The target is an HPt domain-containing protein from Halieaceae.

Target sequence: MILGKFRAEIAGDIAALGELAASGDPEPIRALAHRLKGTCSNAQAMPISNVAKLLQTAMAAGDMSQAPGLINALQLERESLEQYLADKGL

Starting nanobody, numbered sequentially along the chain: QVQLQESGGGLVQAGGSLRLSCAASGSTISFSTVGWYRQAPGKEREFVAAISYDGGTDYADSVKGRFTISRDNAKNTVYLQMNSLKPEDTAVYYCAVIGGYGNRAIYWGQGTQVTVSS

All structures and effects on binding described here were computed, not measured, and reflect how a structure prediction model judged each interface.

## Variant 1: F31Y and G99V

The binder's Phe31, in CDR1, lay against the target's Gln66, Gly69 and Leu70, while Gly99, in CDR3, only grazed target Glu77 and Ser80. Swapping them for tyrosine and valine made the design rank far lower, so the starting nanobody remained the running best. No reliable binding pose emerged. Valine may have crowded a tight spot, but the added hydroxyl at position 31 could also have been responsible.

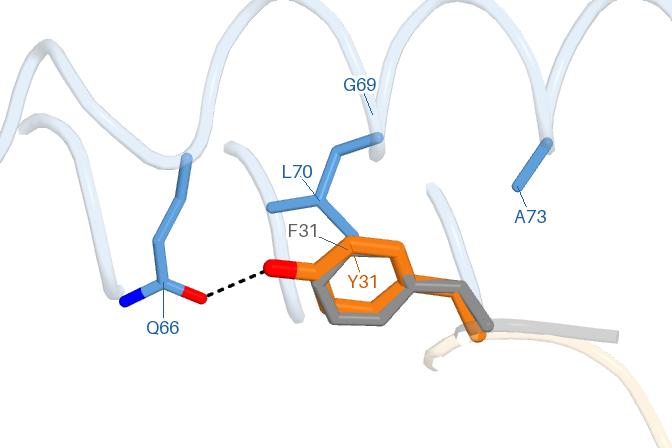
F31Y near target Gln66, Gly69, Leu70 and Ala73, with the old side chain gray, the new one orange and the target's residues blue. The close-ups each come from a single predicted structure, whose polar contacts are dashed; the description keeps to bonds found in a majority of the models.

## Variant 2: Y101W and I106L

In CDR3, Tyr101 sat among the target's Ala45, Pro47, Ile48, Glu77, Ser80, Leu81 and Tyr84, hydrogen bonding to the backbone of Ala45 and Ile48. The binder's Ile106 rested on target Leu76 and Ser80. With tryptophan and leucine in their places, predicted affinity was higher, and both swaps were carried forward.

Trp101 kept the same neighbors and a hydrogen bond from its own backbone to Ser80, while Leu106 touched only Ser80. The tyrosine hydroxyl's bonds were thus dispensable. Filling this largely nonpolar pocket may have mattered more, although neither swap was tested alone.

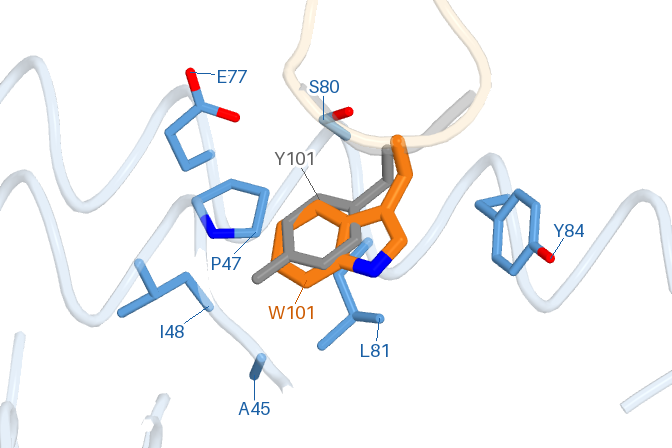
Y101W among target Ala45, Pro47, Ile48, Glu77, Ser80, Leu81 and Tyr84.

## Variant 3: G102W and R104Q

The binder's Gly102 lightly brushed target Tyr84, and its Arg104 leaned on Gln83 and formed a salt bridge with Asp87. The variant underperformed badly in silico and was dropped.

Trp102 reached Tyr84 and Lys88, and Gln104 stayed on Gln83 and hydrogen bonded to the backbone of Ser80. However, the salt bridge disappeared, as did a backbone hydrogen bond from binder Gly100 to Ser80. The new contacts apparently could not repay the lost charge, a disturbed loop, or both.

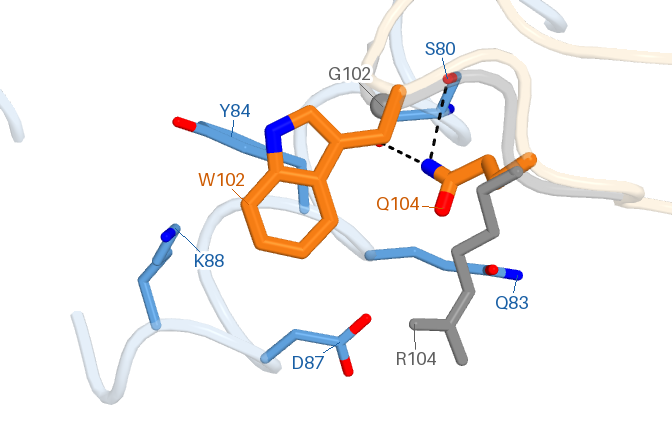
R104Q and G102W beside target Ser80, Gln83, Tyr84, Asp87 and Lys88.

## Variant 4: Y53E and Y107P

Tyr53, in CDR2, covered the target's Leu54. Tyr107, in CDR3, lay on target Leu76 and hydrogen bonded to Glu79. This pair came out far behind in the prediction, with no dependable pose. Glutamate is a poor partner for leucine, and proline restricts the backbone, so either could explain the loss.

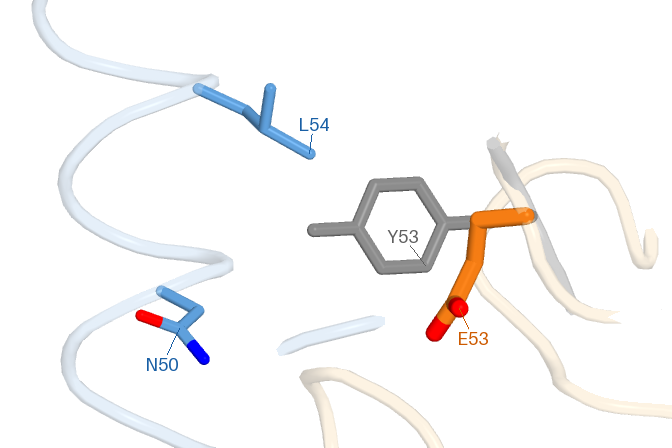
Y53E near target Asn50 and Leu54, with the variant laid onto the earlier design's pose.

## Variant 5: S27P and F31S

Both swaps fell in CDR1, where Ser27 hydrogen bonded to the target's Asn72 and Phe31 rested on Gly69 and Leu70. The predicted effect was negative, and the running best stood.

Pro27 touched Asn72 without the hydrogen bond, and Ser31 only skimmed Gly69, Leu70 and Ala73. Glycine leaves a flat patch on a helix, which a ring can probably cover much better than a small polar side chain.

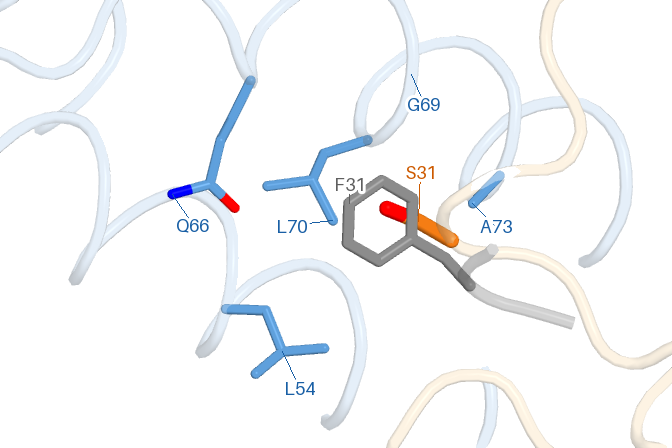
F31S near target Leu54, Gln66, Gly69, Leu70 and Ala73.

## Variant 6: F31R and L106I

Arginine replaced the binder's Phe31 over target Gly69 and Leu70, and Leu106, next to target Ser80, reverted to isoleucine. Predicted affinity was much lower.

Arg31 still lay on Gly69 and Leu70, Ile106 regained Leu76, and binder Thr28 picked up Asn72, so the contacts alone did not explain the drop. One possibility is that a charge was unwelcome on the nonpolar patch.

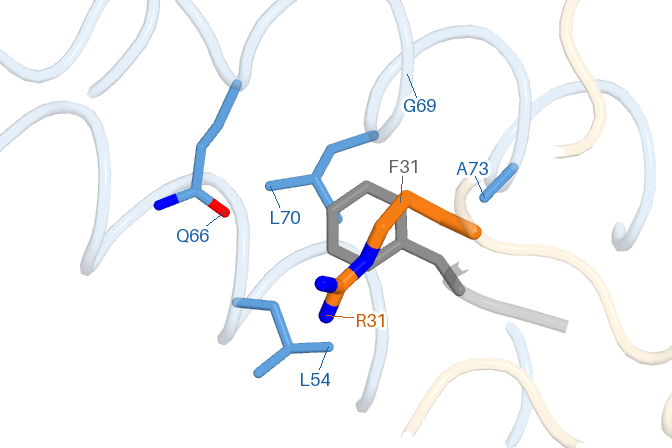
F31R near target Leu54, Gln66, Gly69, Leu70 and Ala73.

## Variant 7: G99V and W101Y

The binder's Gly99, just within reach of target Glu77 and Ser80, again became valine, while Trp101, in the pocket between Pro47 and Tyr84, returned to tyrosine. The design ranked far below the running best and had no credible pose. Tyrosine had supported a pose in the starting nanobody, so suspicion fell mainly on Val99, which this variant shared with variant 1.

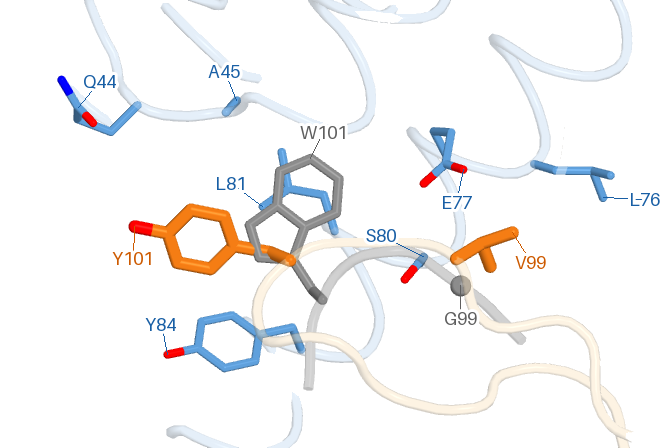
W101Y and G99V near target Ala45, Glu77, Ser80, Leu81 and Tyr84.

## Variant 8: S32I and Y107L

Ser32, in CDR1, made only glancing contact with target Leu76. The binder's Tyr107 lay on that same leucine and hydrogen bonded to Glu79. The variant outperformed the running best in silico and took its place, with both swaps retained.

Ile32 settled onto Ala73 and Leu76, and binder Ser27 fitted more closely against Asn72. Leu107 hardly reached Leu76 and gave up the bond to Glu79. A plausible reading is that nonpolar cover of the helix from position 32 outweighed what was lost at 107.

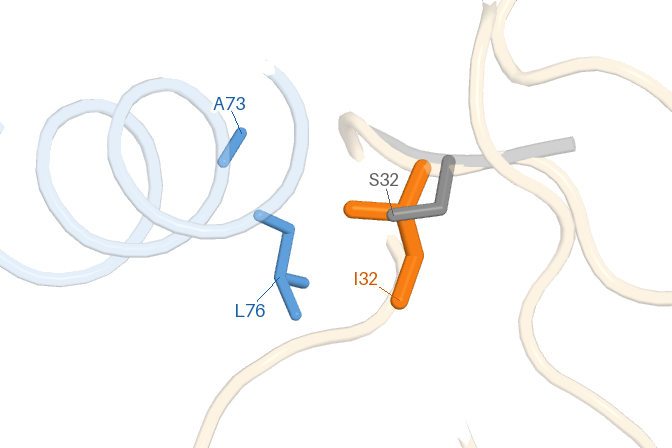
S32I beside target Ala73 and Leu76.

## Variant 9: W101M and R104D

Methionine replaced the binder's Trp101 in the pocket, and aspartate replaced Arg104, the partner of target Asp87. The predicted effect was strongly negative, and the model could not place the nanobody with confidence. Asp104 would be expected to repel Asp87, and flexible methionine may fill the pocket less well than a ring. The two costs could not be separated.

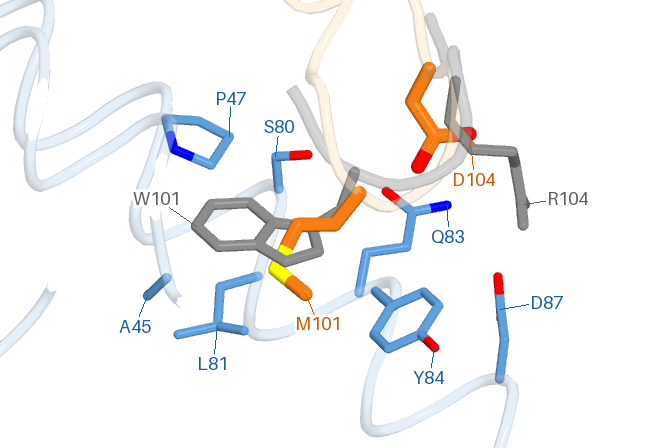
W101M and R104D near target Pro47, Ser80, Leu81, Tyr84 and Asp87.

## Variant 10: W101F and R104K

The same binder residues, Trp101 in the pocket and Arg104 opposite target Asp87, became phenylalanine and lysine. This combination came out ahead in the prediction and became the running best.

Phe101 kept all of tryptophan's pocket neighbors and the backbone hydrogen bond to Ser80, while Lys104 preserved the salt bridge. Unchanged contacts left the gain unexplained, though a compact, wholly nonpolar ring may fit more comfortably beside Pro47, Ile48 and Leu81.

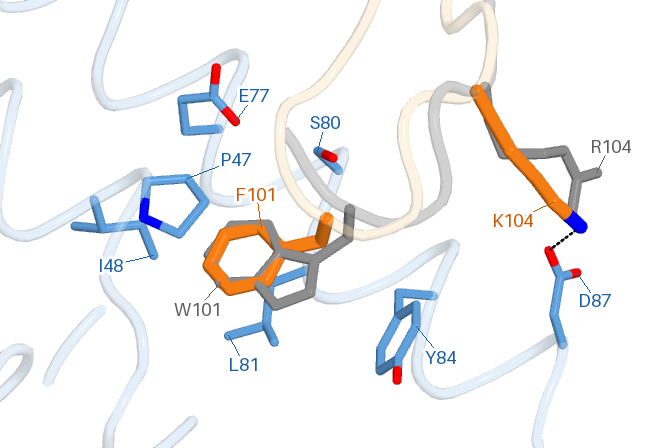
W101F and R104K with target Pro47, Ile48, Glu77, Ser80, Leu81, Tyr84 and Asp87.

## Variant 11: F31L and G102K

The binder's Phe31 spanned target Gln66, Gly69 and Leu70, and Gly102 sat at the edge of Tyr84. Leucine and lysine in these positions ranked much lower.

Lys102 lay against Tyr84, but Leu31 held only Leu70, and the contacts around CDR1 rearranged. Binder Ser27 traded Asn72 for the backbone of Gly69, Gly26 bonded to Asn72, Val2 met Leu76, and Ile32 lost Ala73. The ring at 31 may have held CDR1 in position, although losing Gly102 could also have hurt.

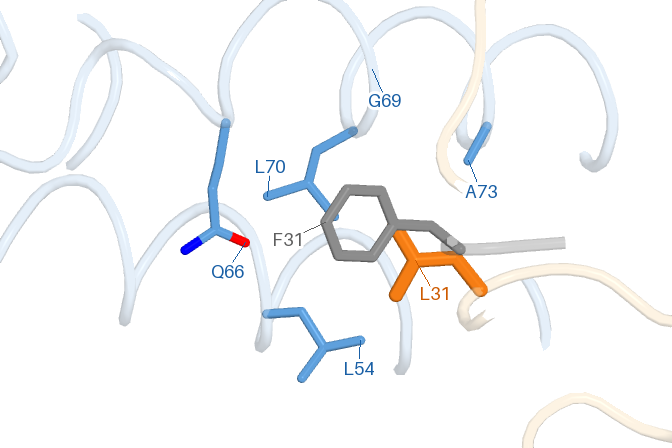
F31L near target Leu54, Gln66, Gly69, Leu70 and Ala73.

## Variant 12: I32M and L106S

In the running best, binder Ile32 covered target Ala73 and Leu76, and Leu106 now touched both Leu76 and Ser80. Predicted affinity fell sharply with methionine and serine.

Met32 kept only Leu76, and Ser106 made no lasting contact. New contacts from binder Thr28 to Gly69 and Lys104 to Gln83 did not compensate. Thinner nonpolar cover along this helix was the likely cost.

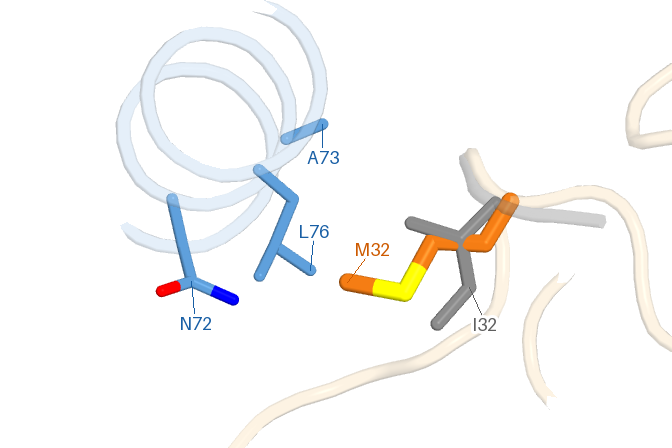
I32M near target Asn72, Ala73 and Leu76.

## Variant 13: Y53W and F101G

The binder's Tyr53, on target Leu54, grew to tryptophan, while Phe101 in the pocket shrank to glycine. The variant finished far behind in the prediction, without a trustworthy pose. Emptying the pocket was the most likely cause, so little could be learned about tryptophan at 53.

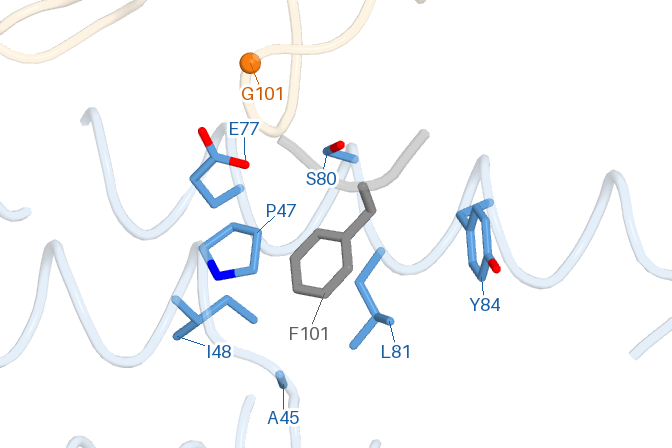
F101G among target Ala45, Pro47, Ile48, Glu77, Ser80, Leu81 and Tyr84, with the variant laid onto the earlier design's pose.

## Variant 14: G99S and F101Y

Each swap added a hydroxyl-bearing residue to CDR3, one at Gly99, which grazed target Glu77 and Ser80, and one at Phe101 in the pocket. The design underperformed by a wide margin in silico.

Ser99 hydrogen bonded to Ser80, and Tyr101 to the backbone of Ile48. Yet Tyr101 no longer touched Ala45, and the backbones of binder residues 100 and 101 both lost their bonds to Ser80. Those bonds had coexisted with tyrosine in the starting design, which suggests that Ser99 displaced them.

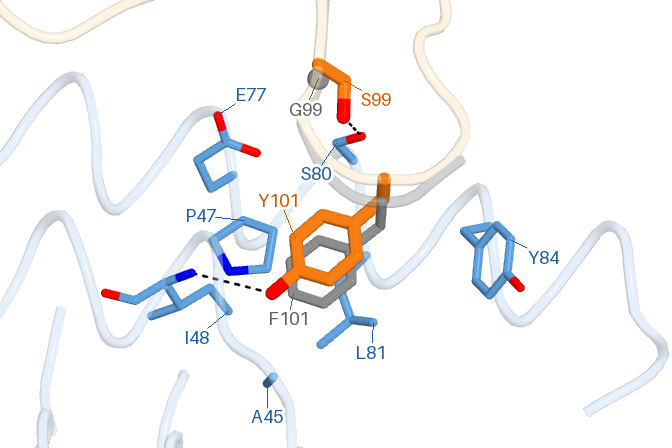
F101Y and G99S among target Ala45, Pro47, Ile48, Glu77, Ser80, Leu81 and Tyr84.

## Variant 15: I32V and K104R

Binder Ile32, on target Ala73 and Leu76, was shortened to valine, and Lys104, paired with Asp87, reverted to arginine. Predicted affinity was essentially unchanged, so the running best kept isoleucine and lysine.

Val32 retained Ala73 but not Leu76, binder Thr28 gained Gly69, and Arg104 made the salt bridge. Unless the swaps offset each other, either branched residue served at 32 and either positive residue at 104.

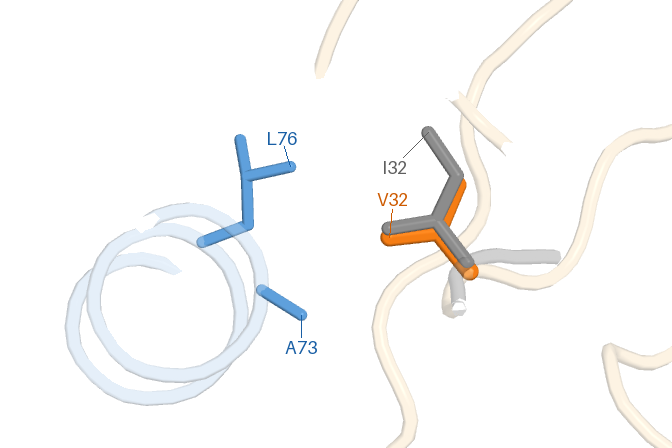
I32V beside target Ala73 and Leu76.

## Variant 16: I98N and G100V

In CDR3, Ile98 scarcely met target Glu77, whereas the backbone of Gly100 hydrogen bonded to both Glu77 and Ser80. The predicted effect was heavily negative, and no convincing pose was found. Valine may have kept the backbone from approaching the helix, though Asn98 could also have unsettled the loop.

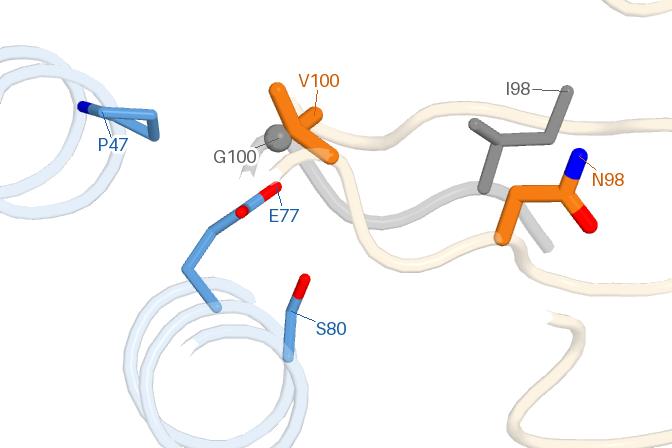
G100V and I98N near target Pro47, Glu77 and Ser80.

## Variant 17: S27P and G99D

The binder's Ser27 touched and hydrogen bonded to target Asn72, and Gly99 lay just short of Glu77 and Ser80. With proline and aspartate, the design ranked far lower and lacked a reliable pose. Pro27 had allowed a pose in variant 5, making Asp99 the likelier cause, since it brought both bulk and negative charge toward Glu77.

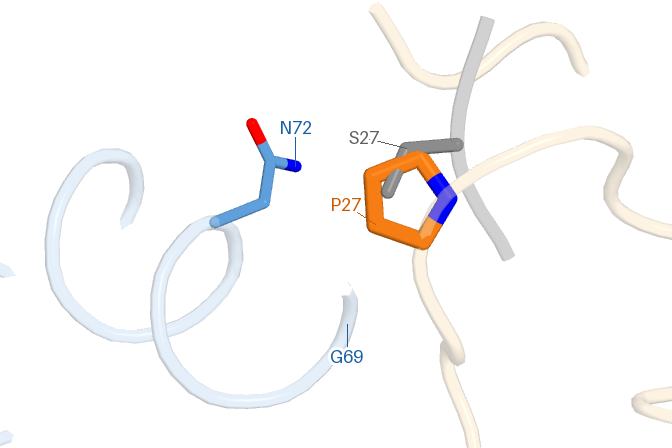
S27P near target Gly69 and Asn72.

## Variant 18: G102L and L107A

Binder Gly102 and Leu107 made only faint contact, with target Tyr84 and Leu76 respectively. Predicted affinity was much lower after the swaps, and neither was kept.

Leu102 lay against Tyr84 and Asp87, while Ala107 had no consistent contact. As with tryptophan and lysine at 102, extra contact came with a worse prediction. Glycine may permit a loop shape that other residues strain, though it was never swapped alone.

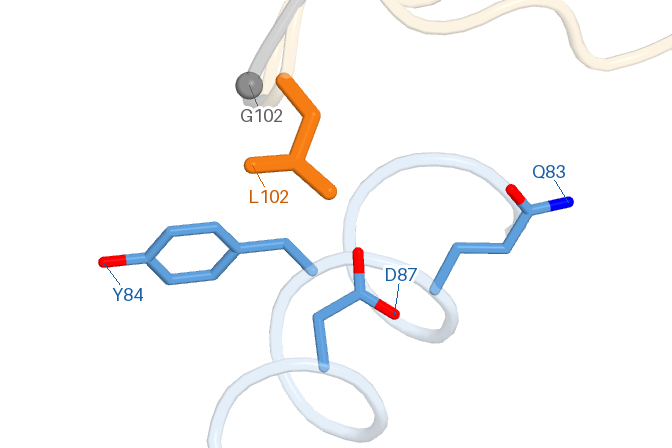
G102L near target Gln83, Tyr84 and Asp87.

## The best design and what the target favors

Variant 10 was the best overall and ranked far above the starting nanobody, with a confidently predicted interface. It carried S32I, Y101F, R104K, I106L and Y107L.

Final sequence: QVQLQESGGGLVQAGGSLRLSCAASGSTISFITVGWYRQAPGKEREFVAAISYDGGTDYADSVKGRFTISRDNAKNTVYLQMNSLKPEDTAVYYCAVIGGFGNKALLWGQGTQVTVSS

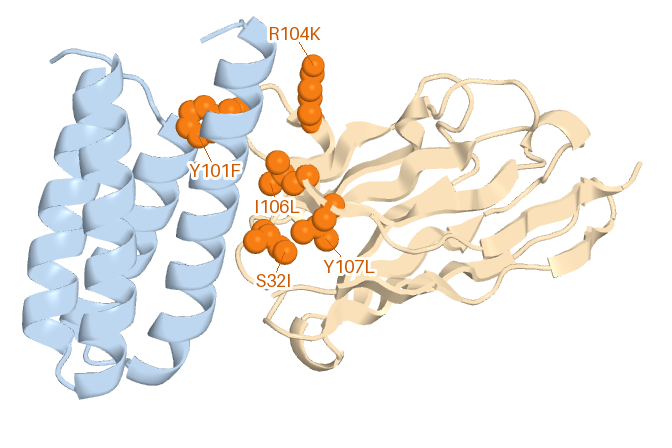
The final complex, with the target pale blue, the binder pale orange and side chains that differ from the start shown as orange spheres.

Every variant changed two residues, so preferences at single positions remain inferences. The predictions favored an aromatic ring at binder position 101, phenylalanine in the best design, in the pocket lined by target Pro47, Ile48, Leu81 and Tyr84. They also favored lysine or arginine at 104 opposite Asp87, and backbone hydrogen bonds from Gly100 and Phe101 to the helix around Ser80.

Elsewhere, the preferred binder offered mostly nonpolar cover: Phe31 over target Gly69 and Leu70, isoleucine or valine at 32 over Ala73, and Leu106 on Leu76 and Ser80. Binder Ser27 on Asn72 and Tyr53 on Leu54 completed the interface, though their importance was less clear.

The predictions argued against replacing the binder's glycines at 99, 100 and 102, giving up either ring at 31 or 101, removing the positive charge at 104, or putting a small polar residue at 106. Extra contacts did not rescue designs that lost these features.